# Shaping a minibinder against a bacterial glyoxalase

The target is a glyoxalase from Alphaproteobacteria. Its binding site spans helices bearing alanines, leucines and charged residues, along with a neighboring strand and loops.

Target sequence: MAETFLYLTLGINDVTRAARFYDAALAPLGLVRRATKDTEIGYAHPSDRRARLWITLPHDGNPATVGNGSMPALIAPSKDAVQAFHRTALLAGGTDEGAPGLRPYGPGFYAAFVRDPDGNKVSAVHEGTTDSGD

Starting 93-residue minibinder: QRADVELTEEDVIIMLESIFRVYRYVRRHGDDDDDDDDDEEAVEEYAENVLPIFIKAGFSEEELLRALRRVATDEDQQRSMQKLLDMFRRLLQ

Predicted structure:
């Protein structure tokens, strides 16, 4: 099946601070650094052919701002990974935006929500069974 | 702030596996440059951001070593294990 997203970019204001957060928070999800550059860092699952999540200083040189209502949802391989994501993100300087738990967005939609140090809202989601027969 | 945010041993193993994936990826896809230090620097940089989380969660060096032994199964990973332990010791001080 065709993929919808090539990648997604989140604006941040301090590459070192953002890397400290995302290196730690994304590790339980199996996402690792794919590219490290002066103004941006790209993350992906090792099986991805390219970085899928970029954190970056804005191209125009102005401070990054948060789009109200914007929130990437990252795939978690298990409920344990969702829980580890939430705990790790909080330890790494994020803030709590929703503890791990089921949500009414489909069968087995298990999610947690945090904000990174720049205020971007990010979720990790495990859908126990992705229903391929529907 | 608080030590009431806990990591389990399983959490730590998953995170250590991710550190070793960074090492393996950089080693396989690093340029044929004049210096294999790129592999070490990539692991060290990434690890410098992950290992402090274990400290904040109250993991001891012995608990980390036990987890590393479960994850580091080949000779290259075992060499990287010692570097991670050395880094963890520095962060404890």
């Amino acid at each position: 099946m065709a993929e919808t997203f090539l990648y997604l970019t989140l604006g941040i204001n301090d590459v070192t601070r953002a890397a400290r957060f995302y290196d730690a928070a994304l590790a339980p999800l199996g996402l690792v650094r794919r590219a490290t550059k002066d103004t941006e860092i790209g993350y992906a699952h090792p099986s991805d052919r390219r970085a899928r999540l970029w954190i970056t200083l804005p191209h125009d040189g102005n401070p990054a701002t948060v789009g109200n209502g914007s929130m990437p949802a990252l795939i978690a391989p298990s409920k344990d990974a969702v829980q580890a994501f939430h705990r790790t993100a909080l330890l790494a300087g994020g803030t709590d935006e929703g503890a791990p738990g089921l949500r009414p967005y489909g069968p087995g939609f298990y999610a947690a929500f945090v904000r990174d140090p720049d205020g971007n809202k990010v979720s990790a989601v495990h859908e126990g069974t992705t229903d391929s027969g529907d | 702030q608080r030590a009431d945010v806990e990591l389990t041993e399983e959490d730590v193993i998953i995170m250590l596996e991710s550190i070793f994936r960074v090492y393996r990826y950089v080693r396989r896809h690093g340029d044929d440059d004049d210096d294999d230090d790129d592999d070490e620097e990539a692991v060290e940089e990434y690890a410098e951001n992950v290992l402090p989380i274990f400290i904040k969660a109250g993991f001891s060096e012995e608990e980390l070593l036990r987890a590393l032994r479960r994850v580091a199964t080949d000779e290259d990973q075992q060499r990287s294990m010692q570097k991670l332990l050395d880094m963890f010791r520095r962060l404890l001080q």

All structures and binding changes here are computed, and none has been checked by measurement. Each variant is compared with its parent, the best design so far. Mutations are always in the binder, and the residues they contact are the target's.

## 1. Glu6 to Asp, Asp11 to His, Asn49 to Gln

Glu6 grazes target Arg87, Asp11 salt-bridges to it and touches Ala84, and Asn49 meets Arg20 and hydrogen-bonds to Asp23. Should we expect these mutations to change binding?

Result: Yes, predicted binding is far worse, with no reliable placement of the binder. Losing Asp11's charge may contribute, but no mutation is isolated.

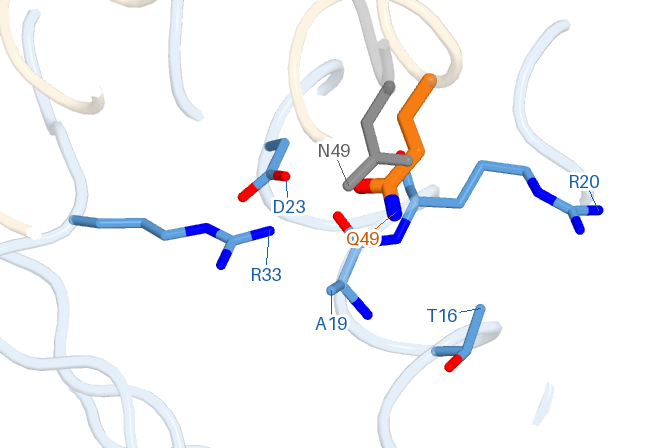
Asn49 to Gln near target Arg20 and Asp23, with the old side chain gray, the new one orange and target residues blue. Here and below, any dashes link polar atoms that lie close in one sampled model; some don't hold up in repeat predictions, and the text doesn't count them.

## 2. Glu45 to Trp

Glu45, in the second helix, salt-bridges to target Arg33. Is tryptophan a good idea or a bad one?

Result: A bad idea; predicted binding drops sharply, and no dependable complex forms. The bulky, neutral ring probably cannot replace the charge pairing.

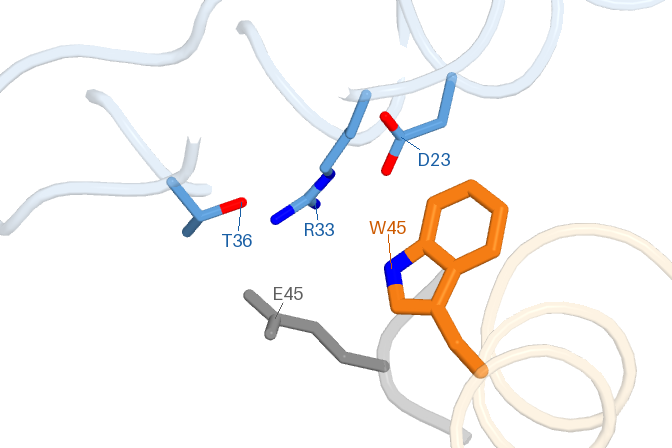
Glu45 to Trp near target Asp23, Arg33 and Thr36.

## 3. Glu10 to Asp

Glu10, in the first helix, has no lasting target contact. Is aspartate an upgrade?

Result: More of a sidegrade in predicted binding. The shorter acid finds no partner either.

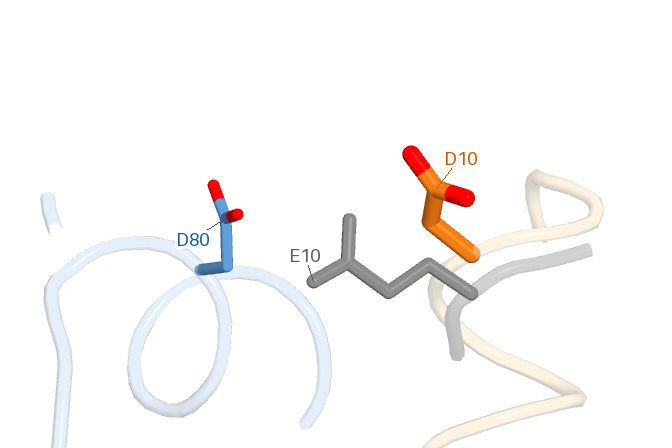
Glu10 to Asp near target Asp80.

## 4. Glu10 to Lys, Ala42 to Asn

Neither Glu10 nor the second helix's Ala42 steadily touches the target. How would affinity compare with both replaced?

Result: Predicted affinity is higher, and this variant becomes the parent. Lys10 salt-bridges to target Asp80, while Asn42 rests against Thr36. A positive charge plausibly suits Asp80 better than either acid, though the mutations may share the credit.

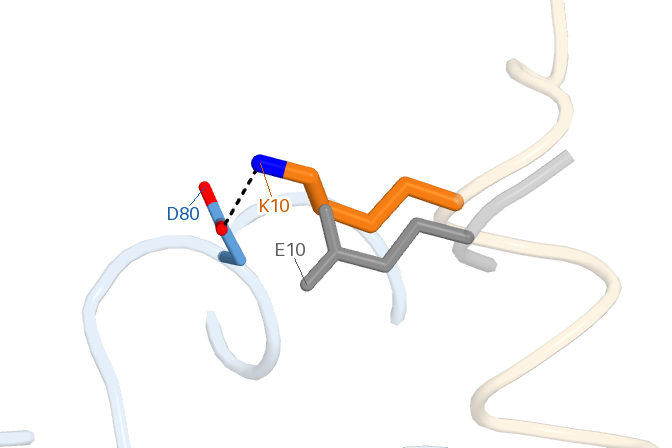
Glu10 to Lys near target Asp80.

## 5. Ala57 to Gly

Ala57, in the second helix, brushes target Leu91. Would glycine loosen the binder's hold?

Result: No, the predicted hold tightens, and Gly57 is kept. It still only brushes Leu91, while binder Ile53 gains target Thr88 and binder Asn42 loses Thr36. These shifts do not clearly explain the gain.

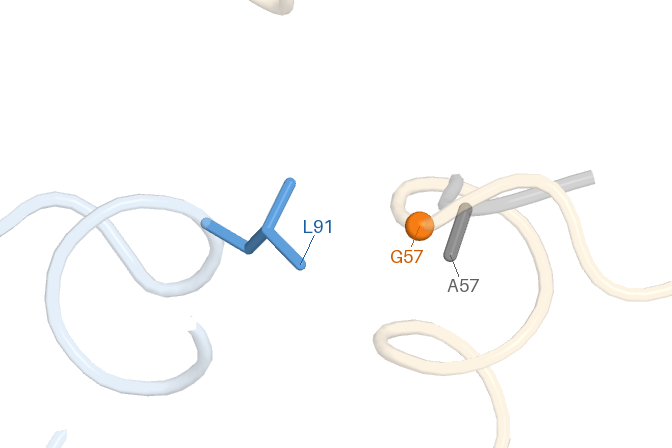
Ala57 to Gly near target Leu91.

## 6. Glu6 to Leu

Loop residue Glu6 makes only glancing contact with target Arg87. What is the verdict on leucine?

Result: Indifferent, with no real predicted change. Leucine is equally peripheral, suggesting that this charge matters little.

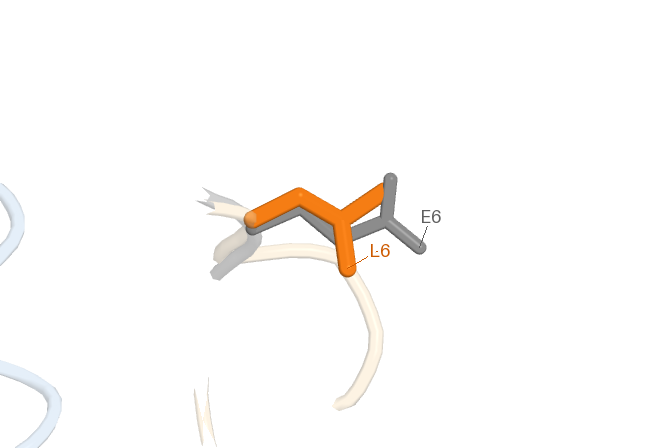
Glu6 to Leu, with no target residue close enough to draw.

## 7. Ile14 to Val, Asp33 to Ser, Glu45 to Pro

Ile14 lies against target Pro28 and Asp80, loop residue Asp33 has no steady partner, and Glu45 pairs with target Arg33. Should we expect binding to stay intact?

Result: No, it is predicted to worsen. Val14 keeps only Pro28, Ser33 stays unengaged, and Pro45 merely grazes Asp23. The lost salt bridge is a likely cost, and proline may also strain the helix.

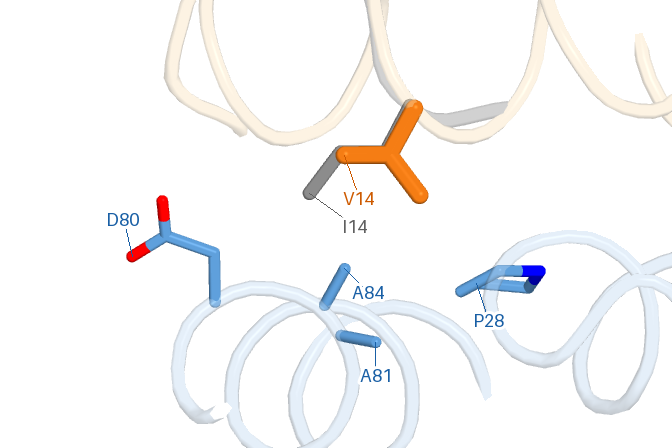
Ile14 to Val near target Pro28, Asp80 and Ala84.

## 8. Leu7 to Glu, Tyr25 to Leu, Glu45 to Pro

Leu7 touches target Leu91, Tyr25 touches Pro46, and Glu45 pairs with Arg33. Good idea or bad?

Result: Bad; predicted binding falls steeply, leaving no trustworthy bound arrangement. The Arg33 partner disappears again, and a charge beside greasy Leu91 may add to the damage.

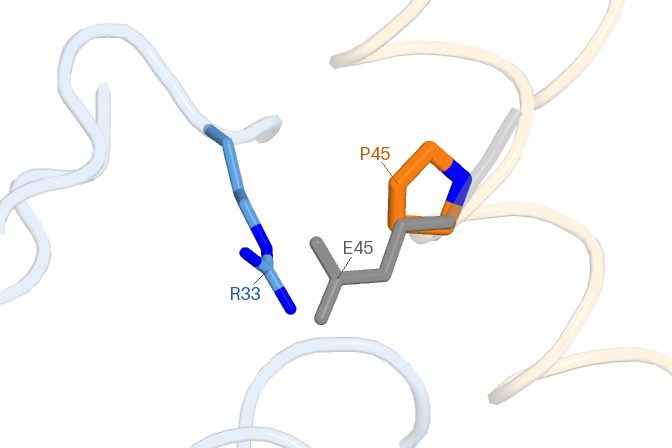
Glu45 to Pro near target Arg33.

## 9. Asp11 to Ser, Arg21 to Ile, Asn42 to Leu

Asp11 pairs with target Arg87, Arg21 leans on Pro46, and Asn42 skims Thr36. Is this combination an upgrade?

Result: No, a predicted downgrade. Ile21 adds target Val32, and Leu42 meets Arg33 and Thr36. However, Ser11 loses the salt bridge, and binder Val5 leaves Arg87, Leu90 and Leu91. Those losses seem to outweigh the new packing.

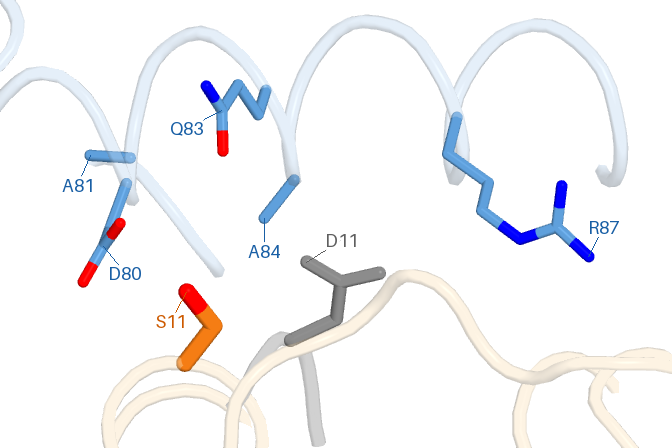
Asp11 to Ser near target Asp80, Ala84 and Arg87.

## 10. Asp11 to Lys, Asp33 to Gly, Asp34 to Asn

Asp11 salt-bridges to target Arg87, while binder Asp33 and Asp34 lack steady contacts. How would this variant's affinity compare?

Result: Predicted affinity is much lower. Lys11 touches target Gln83, Ala84 and Arg87, bringing positive charges together, and binder Val5 loses Leu90. Repulsion is the likeliest cause, since the new loop residues remain unengaged.

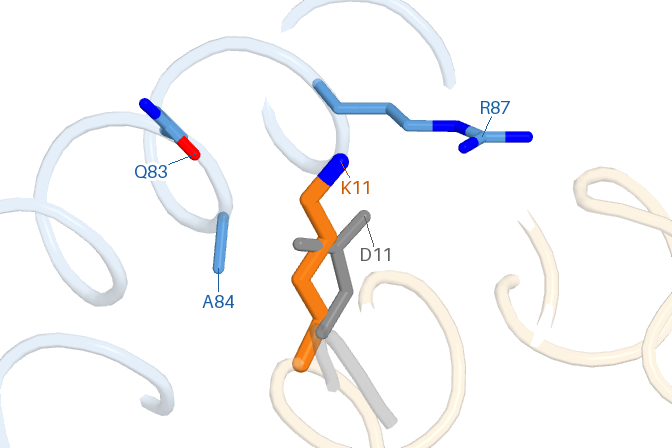
Asp11 to Lys near target Gln83, Ala84 and Arg87.

## 11. Tyr46 to Gln

Tyr46, in the second helix, rests against target Asp23. Would glutamine loosen the hold?

Result: No, the predicted hold tightens, giving a new parent. Gln46 hydrogen-bonds to the backbone of target Asp23, Leu31 and Arg33 and touches Val32. Binder Asn42 also bonds to Arg34's backbone, though binder Ile53 loses Thr88. A slim, flexible side chain apparently fits between the target's helix and strand better than a ring.

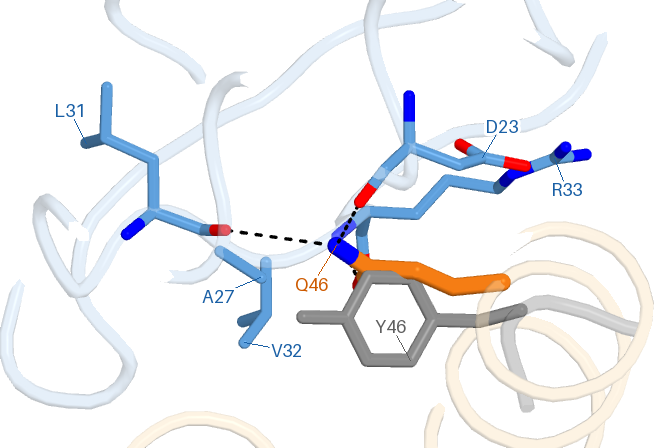
Tyr46 to Gln near target Asp23, Leu31, Val32 and Arg33.

## 12. Ser18 to Thr, Val22 to Asn, Pro52 to Glu

Ser18 hydrogen-bonds to target Ala27's backbone, Val22 touches Val32 and Pro46, and Pro52 has no steady contact. What is the verdict?

Result: Favorable, with stronger predicted binding, and all three are kept. Thr18 retains the hydrogen bond and adds Gly30, Asn22 keeps only Val32, and Glu52 grazes Arg20. Binder Arg2 gains a bond to Leu90's backbone. Threonine's extra methyl or removing a proline from the helix could each help.

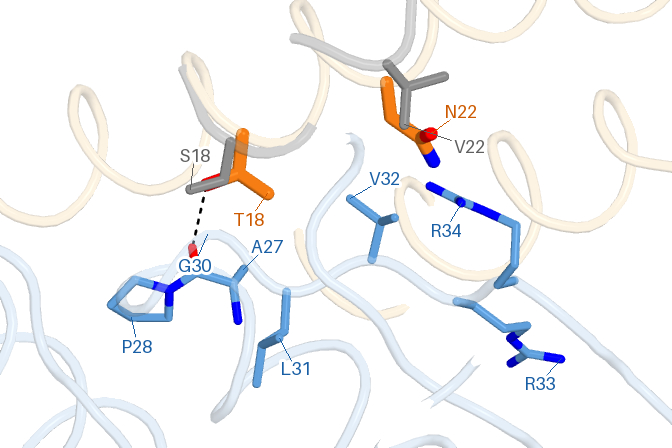
Ser18 to Thr and Val22 to Asn near target Ala27, Gly30 and Val32.

## 13. Met15 to Gln, Ile53 to Ala

Met15 contacts target Ala27, Pro28 and Thr88, while Ile53 covers Ala24, Leu91 and Ala92. Should we expect binding to change?

Result: No, predicted binding stays intact, and the parent stands. Gln15 keeps methionine's neighbors and hydrogen-bonds to Thr88, perhaps offsetting the much lighter contact made by Ala53.

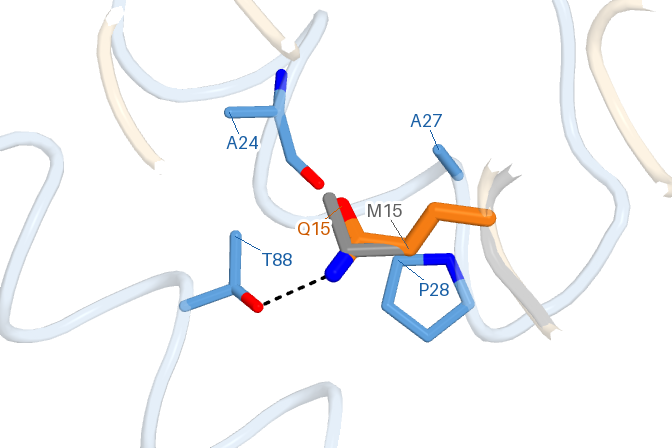
Met15 to Gln near target Ala27, Pro28 and Thr88.

## 14. Gln46 to Met, Ile53 to Val

Gln46 hydrogen-bonds to the target's backbone, and Ile53 sits on the patch around target Leu91. Good idea or bad?

Result: Neither, as predicted binding holds steady. Met46 gives up those bonds but nestles against Asp23, Ala27 and Val32, while Val53 keeps the patch and adds Thr88. Shape may matter as much as hydrogen bonding at position 46.

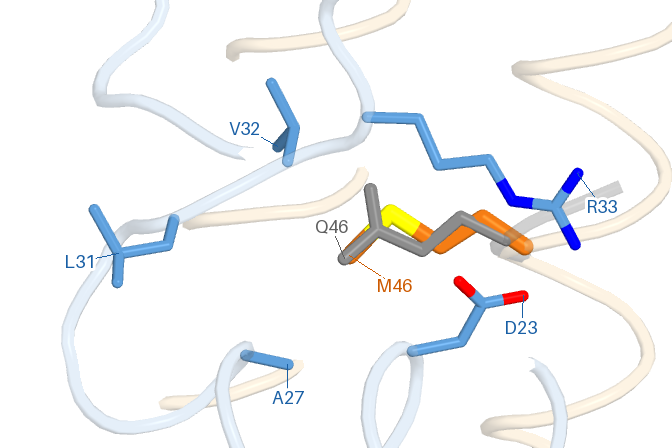
Gln46 to Met near target Asp23, Ala27 and Val32.

## 15. Asp37 to Ser, Glu52 to Ser

Loop residue Asp37 has no lasting contact, and Glu52 skims target Arg20. Are serines an upgrade?

Result: No, a predicted sidegrade. Ser37 hydrogen-bonds to target Thr36's backbone, but Ser52 is unengaged and binder Arg2 loses its bond to Leu90. The gains and losses may cancel.

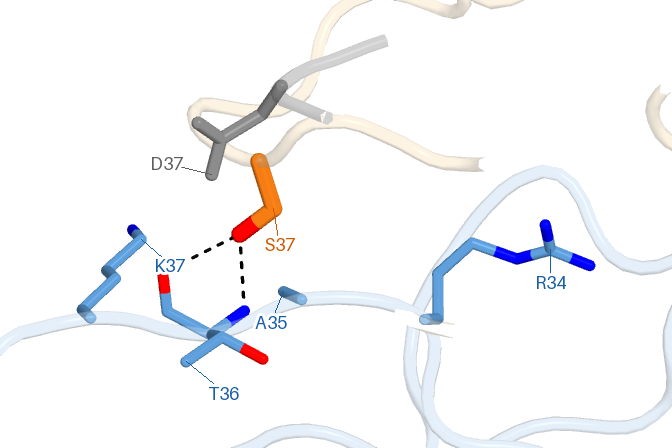
Asp37 to Ser near target Ala35, Thr36 and Lys37.

## 16. Phe54 to Met

Phe54, in the second helix, has no steady target contact. How would affinity compare with methionine here?

Result: Predicted affinity is roughly unchanged. Met54 also stays off the interface, which probably explains the tolerance.

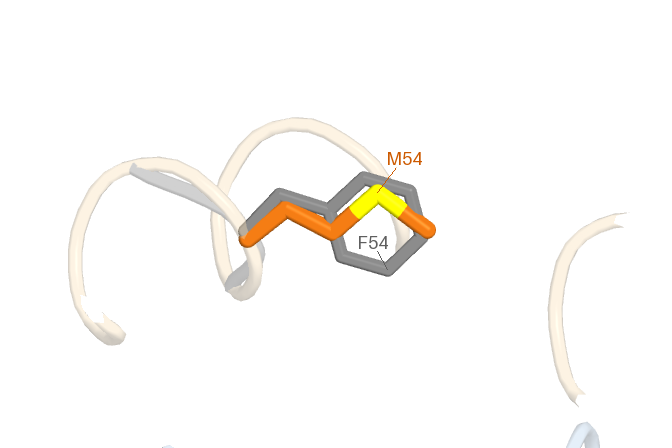
Phe54 to Met, with no target residue close enough to draw.

## 17. Ile53 to Val, Lys56 to Leu

Ile53 covers target Ala24, Leu91 and Ala92, and Lys56 now only brushes Leu91. Would these mutations loosen the hold?

Result: No, the predicted hold is unchanged. Val53 again keeps the patch and adds Thr88, suggesting that it substitutes adequately. Leu56 stays marginal.

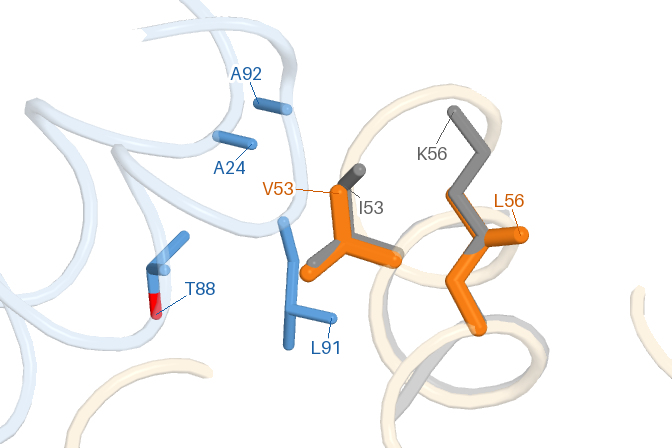
Ile53 to Val and Lys56 to Leu near target Ala24, Thr88, Leu91 and Ala92.

## 18. Lys56 to Leu

Lys56 sits at the fringe of target Leu91. What is the verdict on leucine alone?

Result: Indifferent, with predicted binding about the same. Leu56 makes only light contact, probably too little for its hydrophobicity to help.

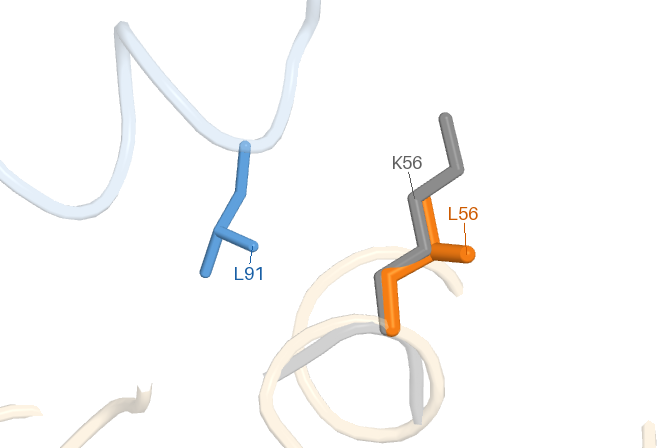
Lys56 to Leu near target Leu91.

## What does this target want from a binder?

The best design is variant 12, predicted to bind far better than the start. It carries Lys10, Thr18, Asn22, Asn42, Gln46, Glu52 and Gly57.

Final sequence: QRADVELTEKDVIIMLETIFRNYRYVRRHGDDDDDDDDDEENVEEQAENVLEIFIKGGFSEEELLRALRRVATDEDQQRSMQKLLDMFRRLLQ

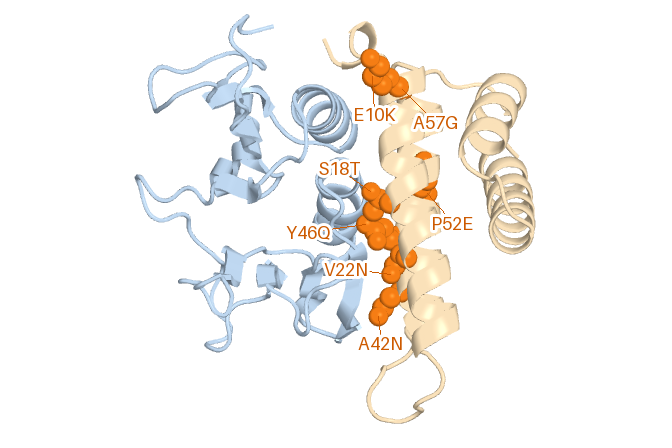
The final complex, with the target pale blue, the binder pale orange and side chains that differ from the start as orange spheres.

The predictions favor complementary charges: binder Glu45 against target Arg33, Asp11 against Arg87 and, less certainly, Lys10 against Asp80. They favor a slim side chain at binder position 46, where glutamine reaches the target's backbone and methionine also appears acceptable. Small polar residues supply further hydrogen bonds, with binder Thr18 reaching target Ala27, Asn42 reaching Arg34 and Thr36, and Asn49 reaching Asp23.

Nonpolar contacts complete the modelled interface. Binder Ile14 and Met15 cover target Pro28, while Val5, Leu7 and Ile53 surround Leu91. Positions 15 and 53 show some latitude, and leucine at the peripheral positions 6 and 56 brings no predicted gain.

Above all, the predictions argue against removing the acids at binder positions 11 and 45 or placing a positive charge beside target Arg87. Every variant that replaces either acid fares worse, although only Glu45 to Trp tests such a change alone.